# Side-chain choices in a minibinder against Msr0466

The target was the Msr0466 protein from Phyllobacteriaceae, or possibly one domain of it: MTDDEMKAVFALRHVRARIMGVVDAREHKGAQIEDRYLGQAIAFIAQAPMDGFDVRAAVVLYGERGNESLRAQDCAQLWAKYGKTIAEN

The starting design was a helical minibinder of 93 residues: SLKDVVDELVGIIEKLAAGELTPEEAADKIIEVLEENKGSPNKAIAKFVEYMISFVESHDSKENFVEFLNYAKDEPELAQGVKELIRKYAAAN

Folding the sequences together gives this model.
């Protein structure tokens, strides 16, 4: 992601987001992850591998009609740049 | 065989990514494959199918799973991630 793209996502950190495609790697099953603010979804996905989740098929969806998406690598970049600030109110 | 089930599911994802199936058609085919093999007397197949059904059900609804597949259609890395999960579940058995 470019710096401008990351800024745009950060500005939208309080919109609602959905999380799909997450797997509980320890129990070998799909994980249902509650909807949350976009910044909180980014934080969850960025930390998920350390928490025993497989995120290689994960996607974070936001925007009207769900037309904006982030993958795990996007969330990792945003987390590295903004840290806890992206997930705060 | 487990390999045949895996190859069929991977093939559906590949056809989706190639534009040969719509997201809804791919979802229907995936669910059909899983339902056809759900009660398999082969324990490796039954266990694998249980994992895959859990993955599908984690999307809460068929409509949401179709939406997920719509993103996988246009995102090569997401489609690859789905194929890798299918193979990983199979290798666990």

The site combined strands and loops. The target's Met20, Gly21, Val23, Ala57, Val59 and Leu61 offered a largely nonpolar surface, joined by a loop carrying His28, Lys29 and Gly30. Its Arg18, Arg56 and Arg71 supplied positive charge. The binder faced this site with helices 3, 4 and 5 and their connecting loops.

All structures and binding outcomes were computed, and none was measured. Each mutant was made from the working design, meaning the best one so far, and compared with it.

## 1. E77W

In simulations of the complex, the E77W mutant bound far less favorably than the working design. Binder Glu77, in helix 5, had formed a hydrogen bond with target Gln73. The mutant could not be placed reliably, so its contacts were unknown. A bulky indole may have been a poor substitute for a flexible polar group, and Glu77 stayed.

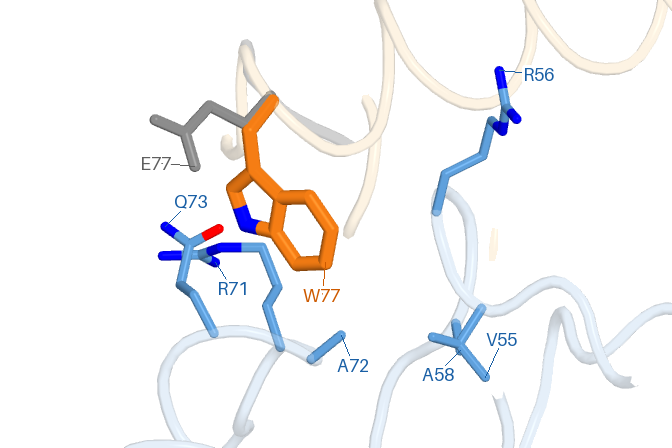
E77W laid onto the earlier pose, with the old side chain gray, the new one orange, and target residues including Arg71 and Gln73 blue. These views use one predicted model apiece and draw its polar contacts as dashes; some don't hold up in repeat predictions, and the text doesn't count them.

## 2. S58T

With S58T in the binder, the complex was predicted to be less stable. Ser58, in binder helix 3, had rested against target Gly30, and no dependable pose emerged for threonine. Glycine lets a partner approach its backbone closely, so even one added methyl group may have caused crowding. Serine was retained.

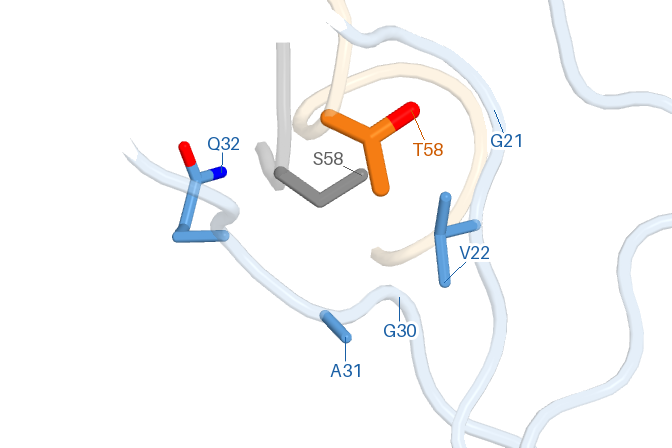
S58T beside target Gly30, Ala31 and Gln32.

## 3. E67S

The E67S replacement neither helped nor hurt modelled binding appreciably. Glu67, in binder helix 4, had made a salt bridge with target Arg18, whereas serine only grazed target Met20 and Leu61. The bridge apparently contributed little overall, as can happen when water competes for both charges. The working design kept Glu67.

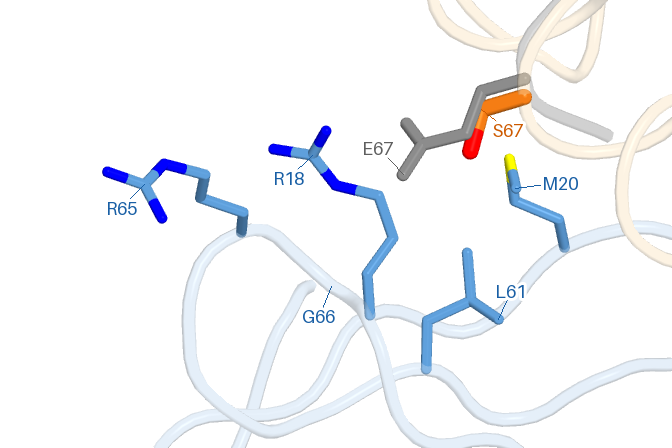
E67S with target Arg18, Met20 and Leu61.

## 4. F55E/G81M

Predicted binding after F55E/G81M was far weaker. Binder Phe55, in helix 3, had covered target Gly21 and Val23, while Gly81, in helix 5, had just reached target Arg56 and Ala57. The mutant's arrangement was uncertain. A charge on a nonpolar patch or new bulk at position 81 could each have been costly, but the pair did not separate them. Neither was kept.

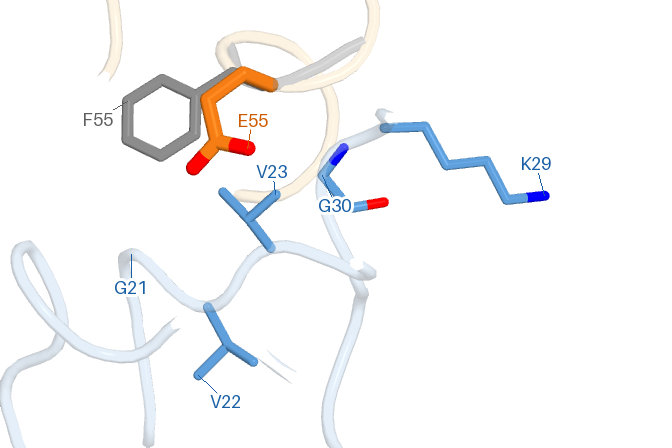
F55E overlaid on the earlier pose, near target Gly21 and Val23.

## 5. L78Y

Had L78Y been adopted, the target was expected to be held far more weakly. Leu78, in binder helix 5, had sat against target Ala57. No trustworthy structure showed where tyrosine went, although its long, rigid ring may have fitted badly in a space suited to leucine. Leu78 remained.

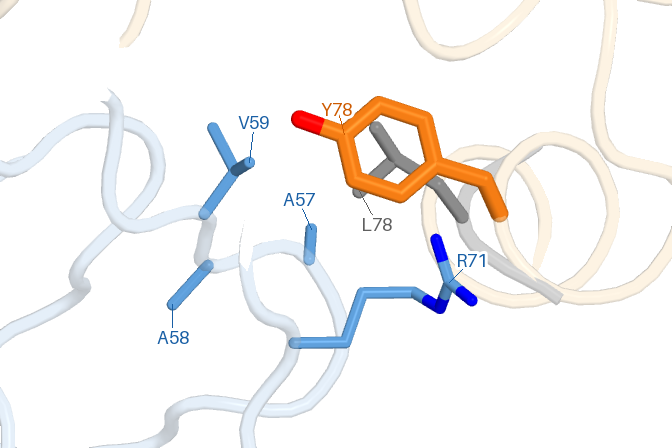
L78Y superimposed on the earlier pose, with target Ala57, Val59 and Arg71.

## 6. E75Y/G81W

The simulated E75Y/G81W mutant bound much less favorably than the working design. Glu75, in a binder loop, had formed a salt bridge with target Arg71, and binder Gly81 had lain near target Arg56 and Ala57. The new contacts could not be established. Loss of the charge pair, crowding by tryptophan, or both might have been responsible. Both replacements were dropped.

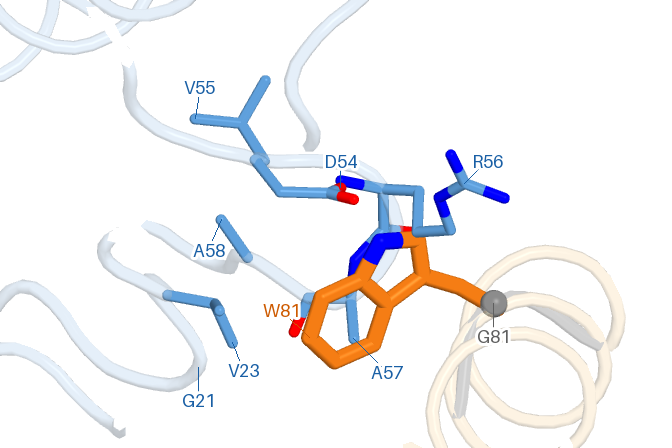
G81W laid onto the earlier pose, near target Val23, Arg56 and Ala57.

## 7. S54Q

Once the binder acquired S54Q, the computed complex was less stable. Ser54, in binder helix 3, had contacted target Lys29 and hydrogen-bonded to the backbone of target Gly30. The mutant gave no reliable pose. Glutamine can also form hydrogen bonds, but it was perhaps too long for this close approach, and serine stayed.

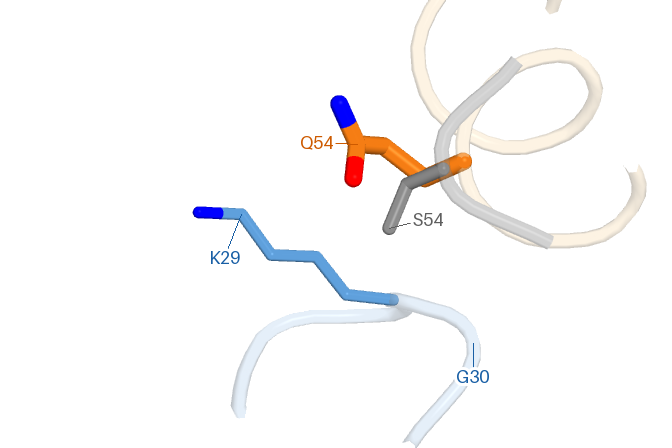
S54Q next to target Lys29 and Gly30.

## 8. D74R

The D74R replacement greatly helped predicted binding. Neither aspartate nor arginine at this helix 4 position made a persistent target contact. Elsewhere, binder Glu75 gained a hydrogen bond to target Ser69, and binder Tyr89 gained one to the backbone of target His28. The effect may have been indirect, since the contacts at position 74 did not explain it. This mutant became the working design.

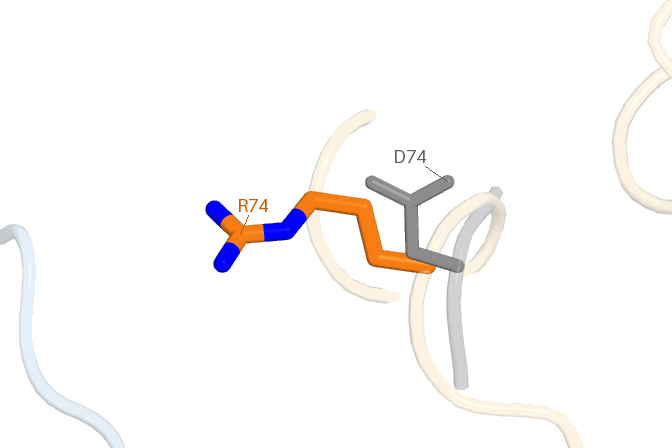
D74R, with no target residue near enough to be drawn.

## 9. F68Y/E75D

Modelled binding after F68Y/E75D was stronger. Phe68, in binder helix 4, had lain against target Met20, Ala57 and Val59. Tyrosine contacted target Met20, Gly21 and Val59 and hydrogen-bonded to the Ala57 backbone, plausibly combining a nonpolar fit with a polar anchor.

The shorter binder Asp75 kept the salt bridge to target Arg71 and nestled against that residue, but gave up the bond to target Ser69. Hydrogen bonds from binder Asn64 and Tyr89 to target Arg18 and His28, respectively, also disappeared. Neither replacement could be credited alone, and both were carried forward.

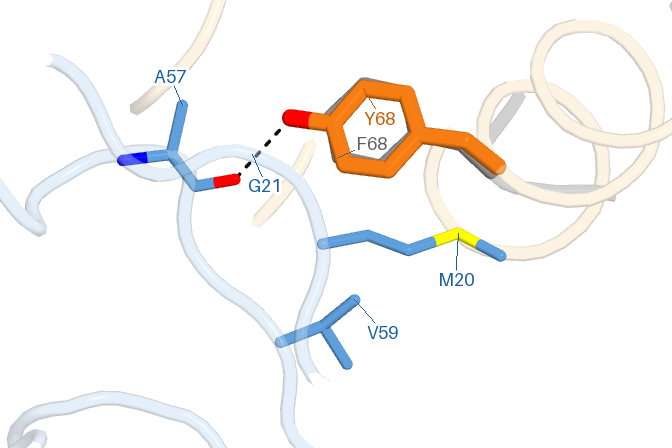
F68Y among target Met20, Gly21, Ala57 and Val59.

## 10. G81Y/L85W

With G81Y/L85W, the target was predicted to be held more weakly. In binder helix 5, Tyr81 leaned on target Arg56, which glycine had only skimmed. Trp85 kept leucine's contact with target Val23 but lost the one with Arg56. Other contacts shifted too: binder Asn64, for example, left target Met20 and regained its bond to Arg18. Two large rings may have nudged the binder out of position, and neither was retained.

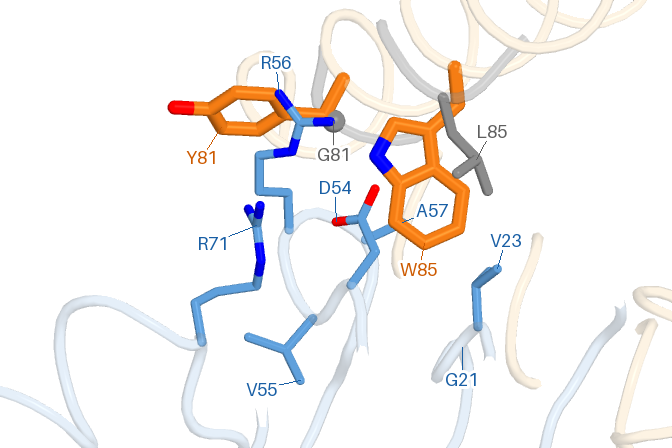
G81Y and L85W with target Val23, Arg56 and Ala57.

## 11. Y71M

In simulations, the Y71M mutant bound about as favorably as the working design. Tyr71, in binder helix 4, had contacted target Leu61 and Ser69 and hydrogen-bonded to the Gly66 backbone. Methionine kept only the Leu61 contact, and binder Glu67 now reached that leucine too. The tyrosine's extra interactions seemed to bring little net benefit, but the working design was unchanged.

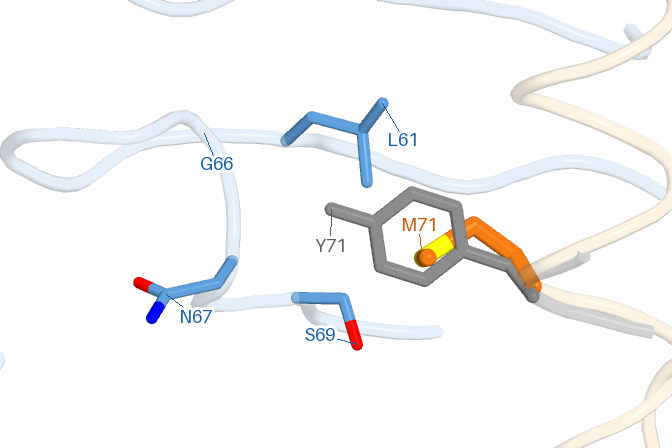
Y71M near target Leu61, Gly66 and Ser69.

## 12. E84D

With E84D, the modelled complex was about as stable as before. Glu84, in binder helix 5, had formed a salt bridge with target Arg56 in the starting design, but by now it only brushed that residue, as did aspartate. Shortening such a loosely engaged side chain presumably mattered little. Glu84 stayed.

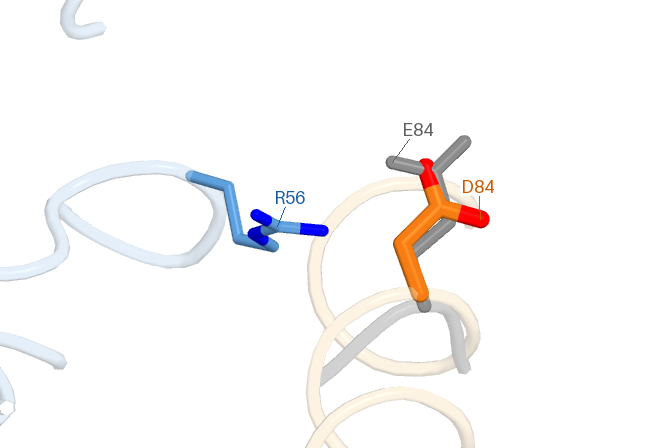
E84D beside target Arg56.

## 13. L78Y

Evaluated in the current working design, L78Y severely hurt predicted binding. Binder Leu78 had contacted target Ala57, whereas tyrosine lay against target Val59 and Arg71 and hydrogen-bonded to Ser69. Binder Asn64 also lost contact with target Met20. The new interactions apparently failed to make up for leucine's fit. Tyrosine had now fared badly in two backgrounds, and leucine was kept.

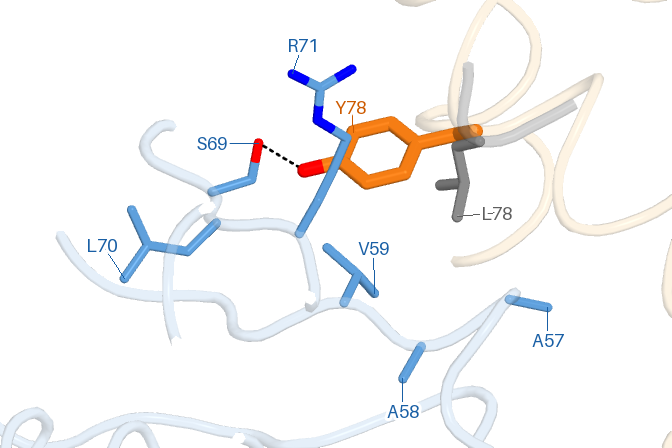
L78Y with target Ala57, Val59, Ser69 and Arg71.

## 14. S54V/H59S

Computed binding after S54V/H59S was far weaker. Binder Val54 touched target Lys29 and Gly30 but lacked the hydroxyl for serine's bond to the Gly30 backbone. Farther along helix 3, Ser59 scarcely reached target Met20, against which histidine had rested. Binder Asn64 also lost target Met20, and binder Tyr68 lost target Gly21. Either the missing bond or the thinner packing could have mattered, and both replacements were discarded.

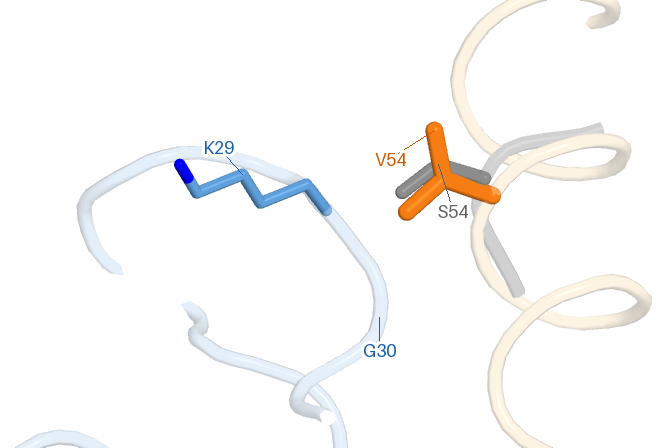
S54V alongside target Lys29 and Gly30.

## 15. Y71A

With Y71A, the target was expected to be held more tightly. Binder Ala71 gave up tyrosine's packing and its hydrogen bond, making only glancing contact with target Val59 and Leu61. However, binder Arg74 took over the bond to the target's Gly66 backbone, binder Glu67 met target Leu61, and binder Asn64 again bonded to target Arg18.

Removing the ring may have let helix 4 settle more favorably, which the still sizeable methionine had perhaps prevented. Y71A joined the working design.

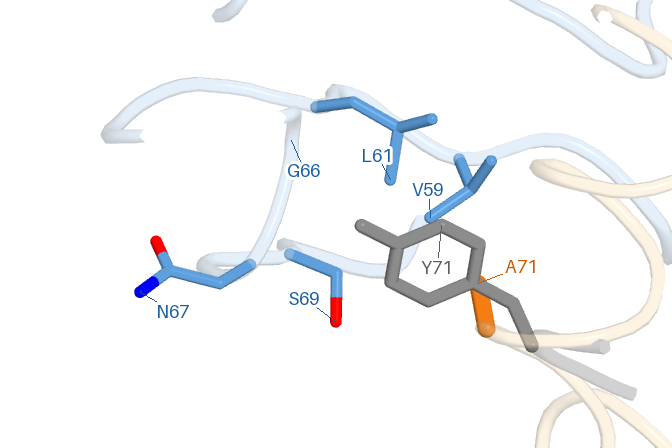
Y71A with target Val59, Leu61 and Gly66.

## 16. L85E

The simulated L85E mutant bound about as favorably as the working design. Like leucine, binder Glu85 contacted target Val23, Arg56 and Ala57. It added a salt bridge to Arg56 but also came close to the negative charge of target Asp54. Attraction and repulsion may have roughly cancelled while the packing survived. Leu85 remained.

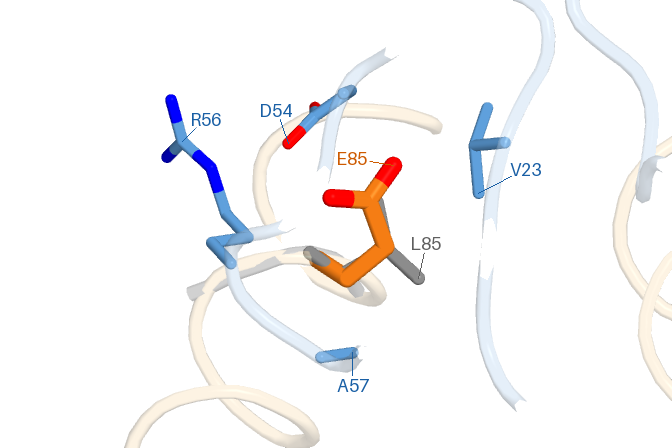
L85E among target Val23, Asp54, Arg56 and Ala57.

## 17. Y89L

When the binder acquired Y89L, the complex was predicted to be more stable. Tyr89, in binder helix 5, had touched target Val23 and His28, whereas leucine touched only His28. A smaller nonpolar side chain may have sat more comfortably by this loop, though the contacts alone did not account for the gain. Y89L was carried forward.

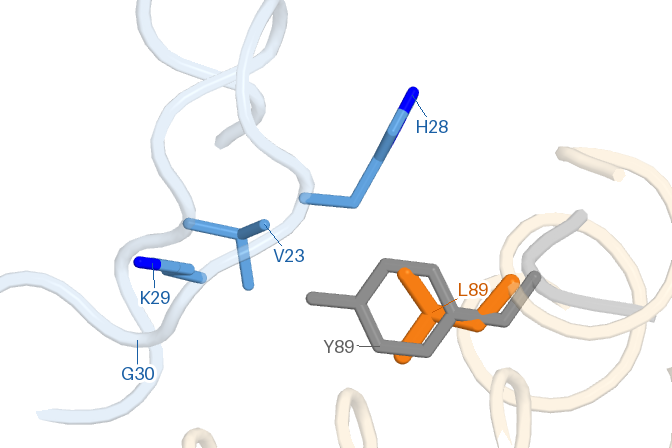
Y89L near target Val23 and His28.

## 18. D75P/A92S

The D75P/A92S pair hurt modelled binding. Binder Asp75 had formed a salt bridge with target Arg71, and Ala92, in helix 5, had rested on target His28. Neither new residue kept a lasting target contact, and binder Leu89 lost His28 as well. Gains along helix 3, including a hydrogen bond from binder His59 to the target's Gly21 backbone, apparently did not compensate. The cost could not be assigned to either replacement, and neither was adopted.

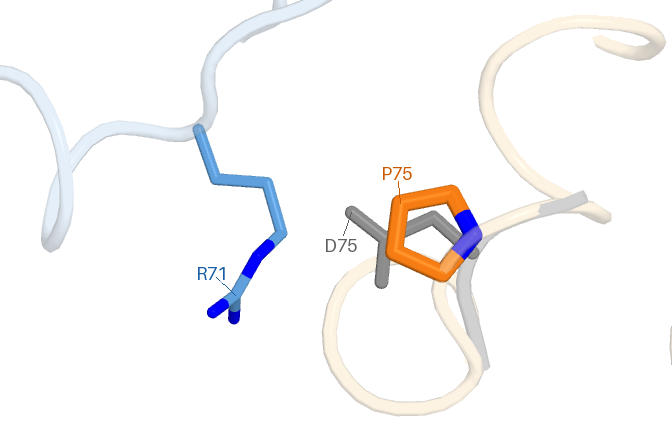
D75P beside target Arg71.

## The resulting design

The best design carried F68Y/Y71A/D74R/E75D/Y89L and was predicted to bind far better than the start: SLKDVVDELVGIIEKLAAGELTPEEAADKIIEVLEENKGSPNKAIAKFVEYMISFVESHDSKENFVEYLNAAKRDPELAQGVKELIRKLAAAN

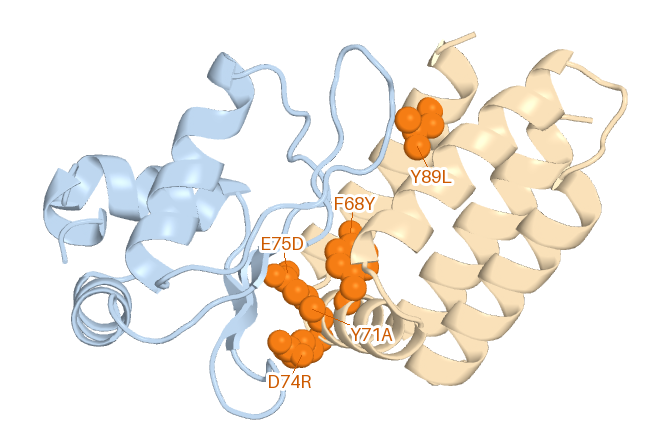
The final complex, with the target pale blue, the binder pale orange, and side chains that differ from the start as orange spheres.

## What the predictions favored

On the target's nonpolar surface, the predictions favored a binder with aromatic rings at positions 55 and 68 and leucine at 78. Phe55 covered target Gly21 and Val23, Tyr68 and His59 met target Met20, and Leu78 lay against target Ala57, Val59 and Arg71. Tyr68 also bonded to the target backbone, although its benefit was seen only together with Asp75, the acid paired with target Arg71.

Near the target's loops, compact side chains were often preferred: serine at binder positions 54 and 58 beside target Gly30, leucine at 89 beside target His28, and alanine at 71. Arginine was strongly favored over aspartate at binder position 74, even before it reached target Gly66. Individual salt bridges were less dependable guides, since removing one at binder position 67 or adding one at 85 changed little.

The predictions argued against tryptophan at binder position 77, tyrosine at 78, glutamine at 54 and threonine at 58. They also disfavored bulk at 81, an acid at 55 and loss of the acid at 75, although those warnings came only from paired replacements.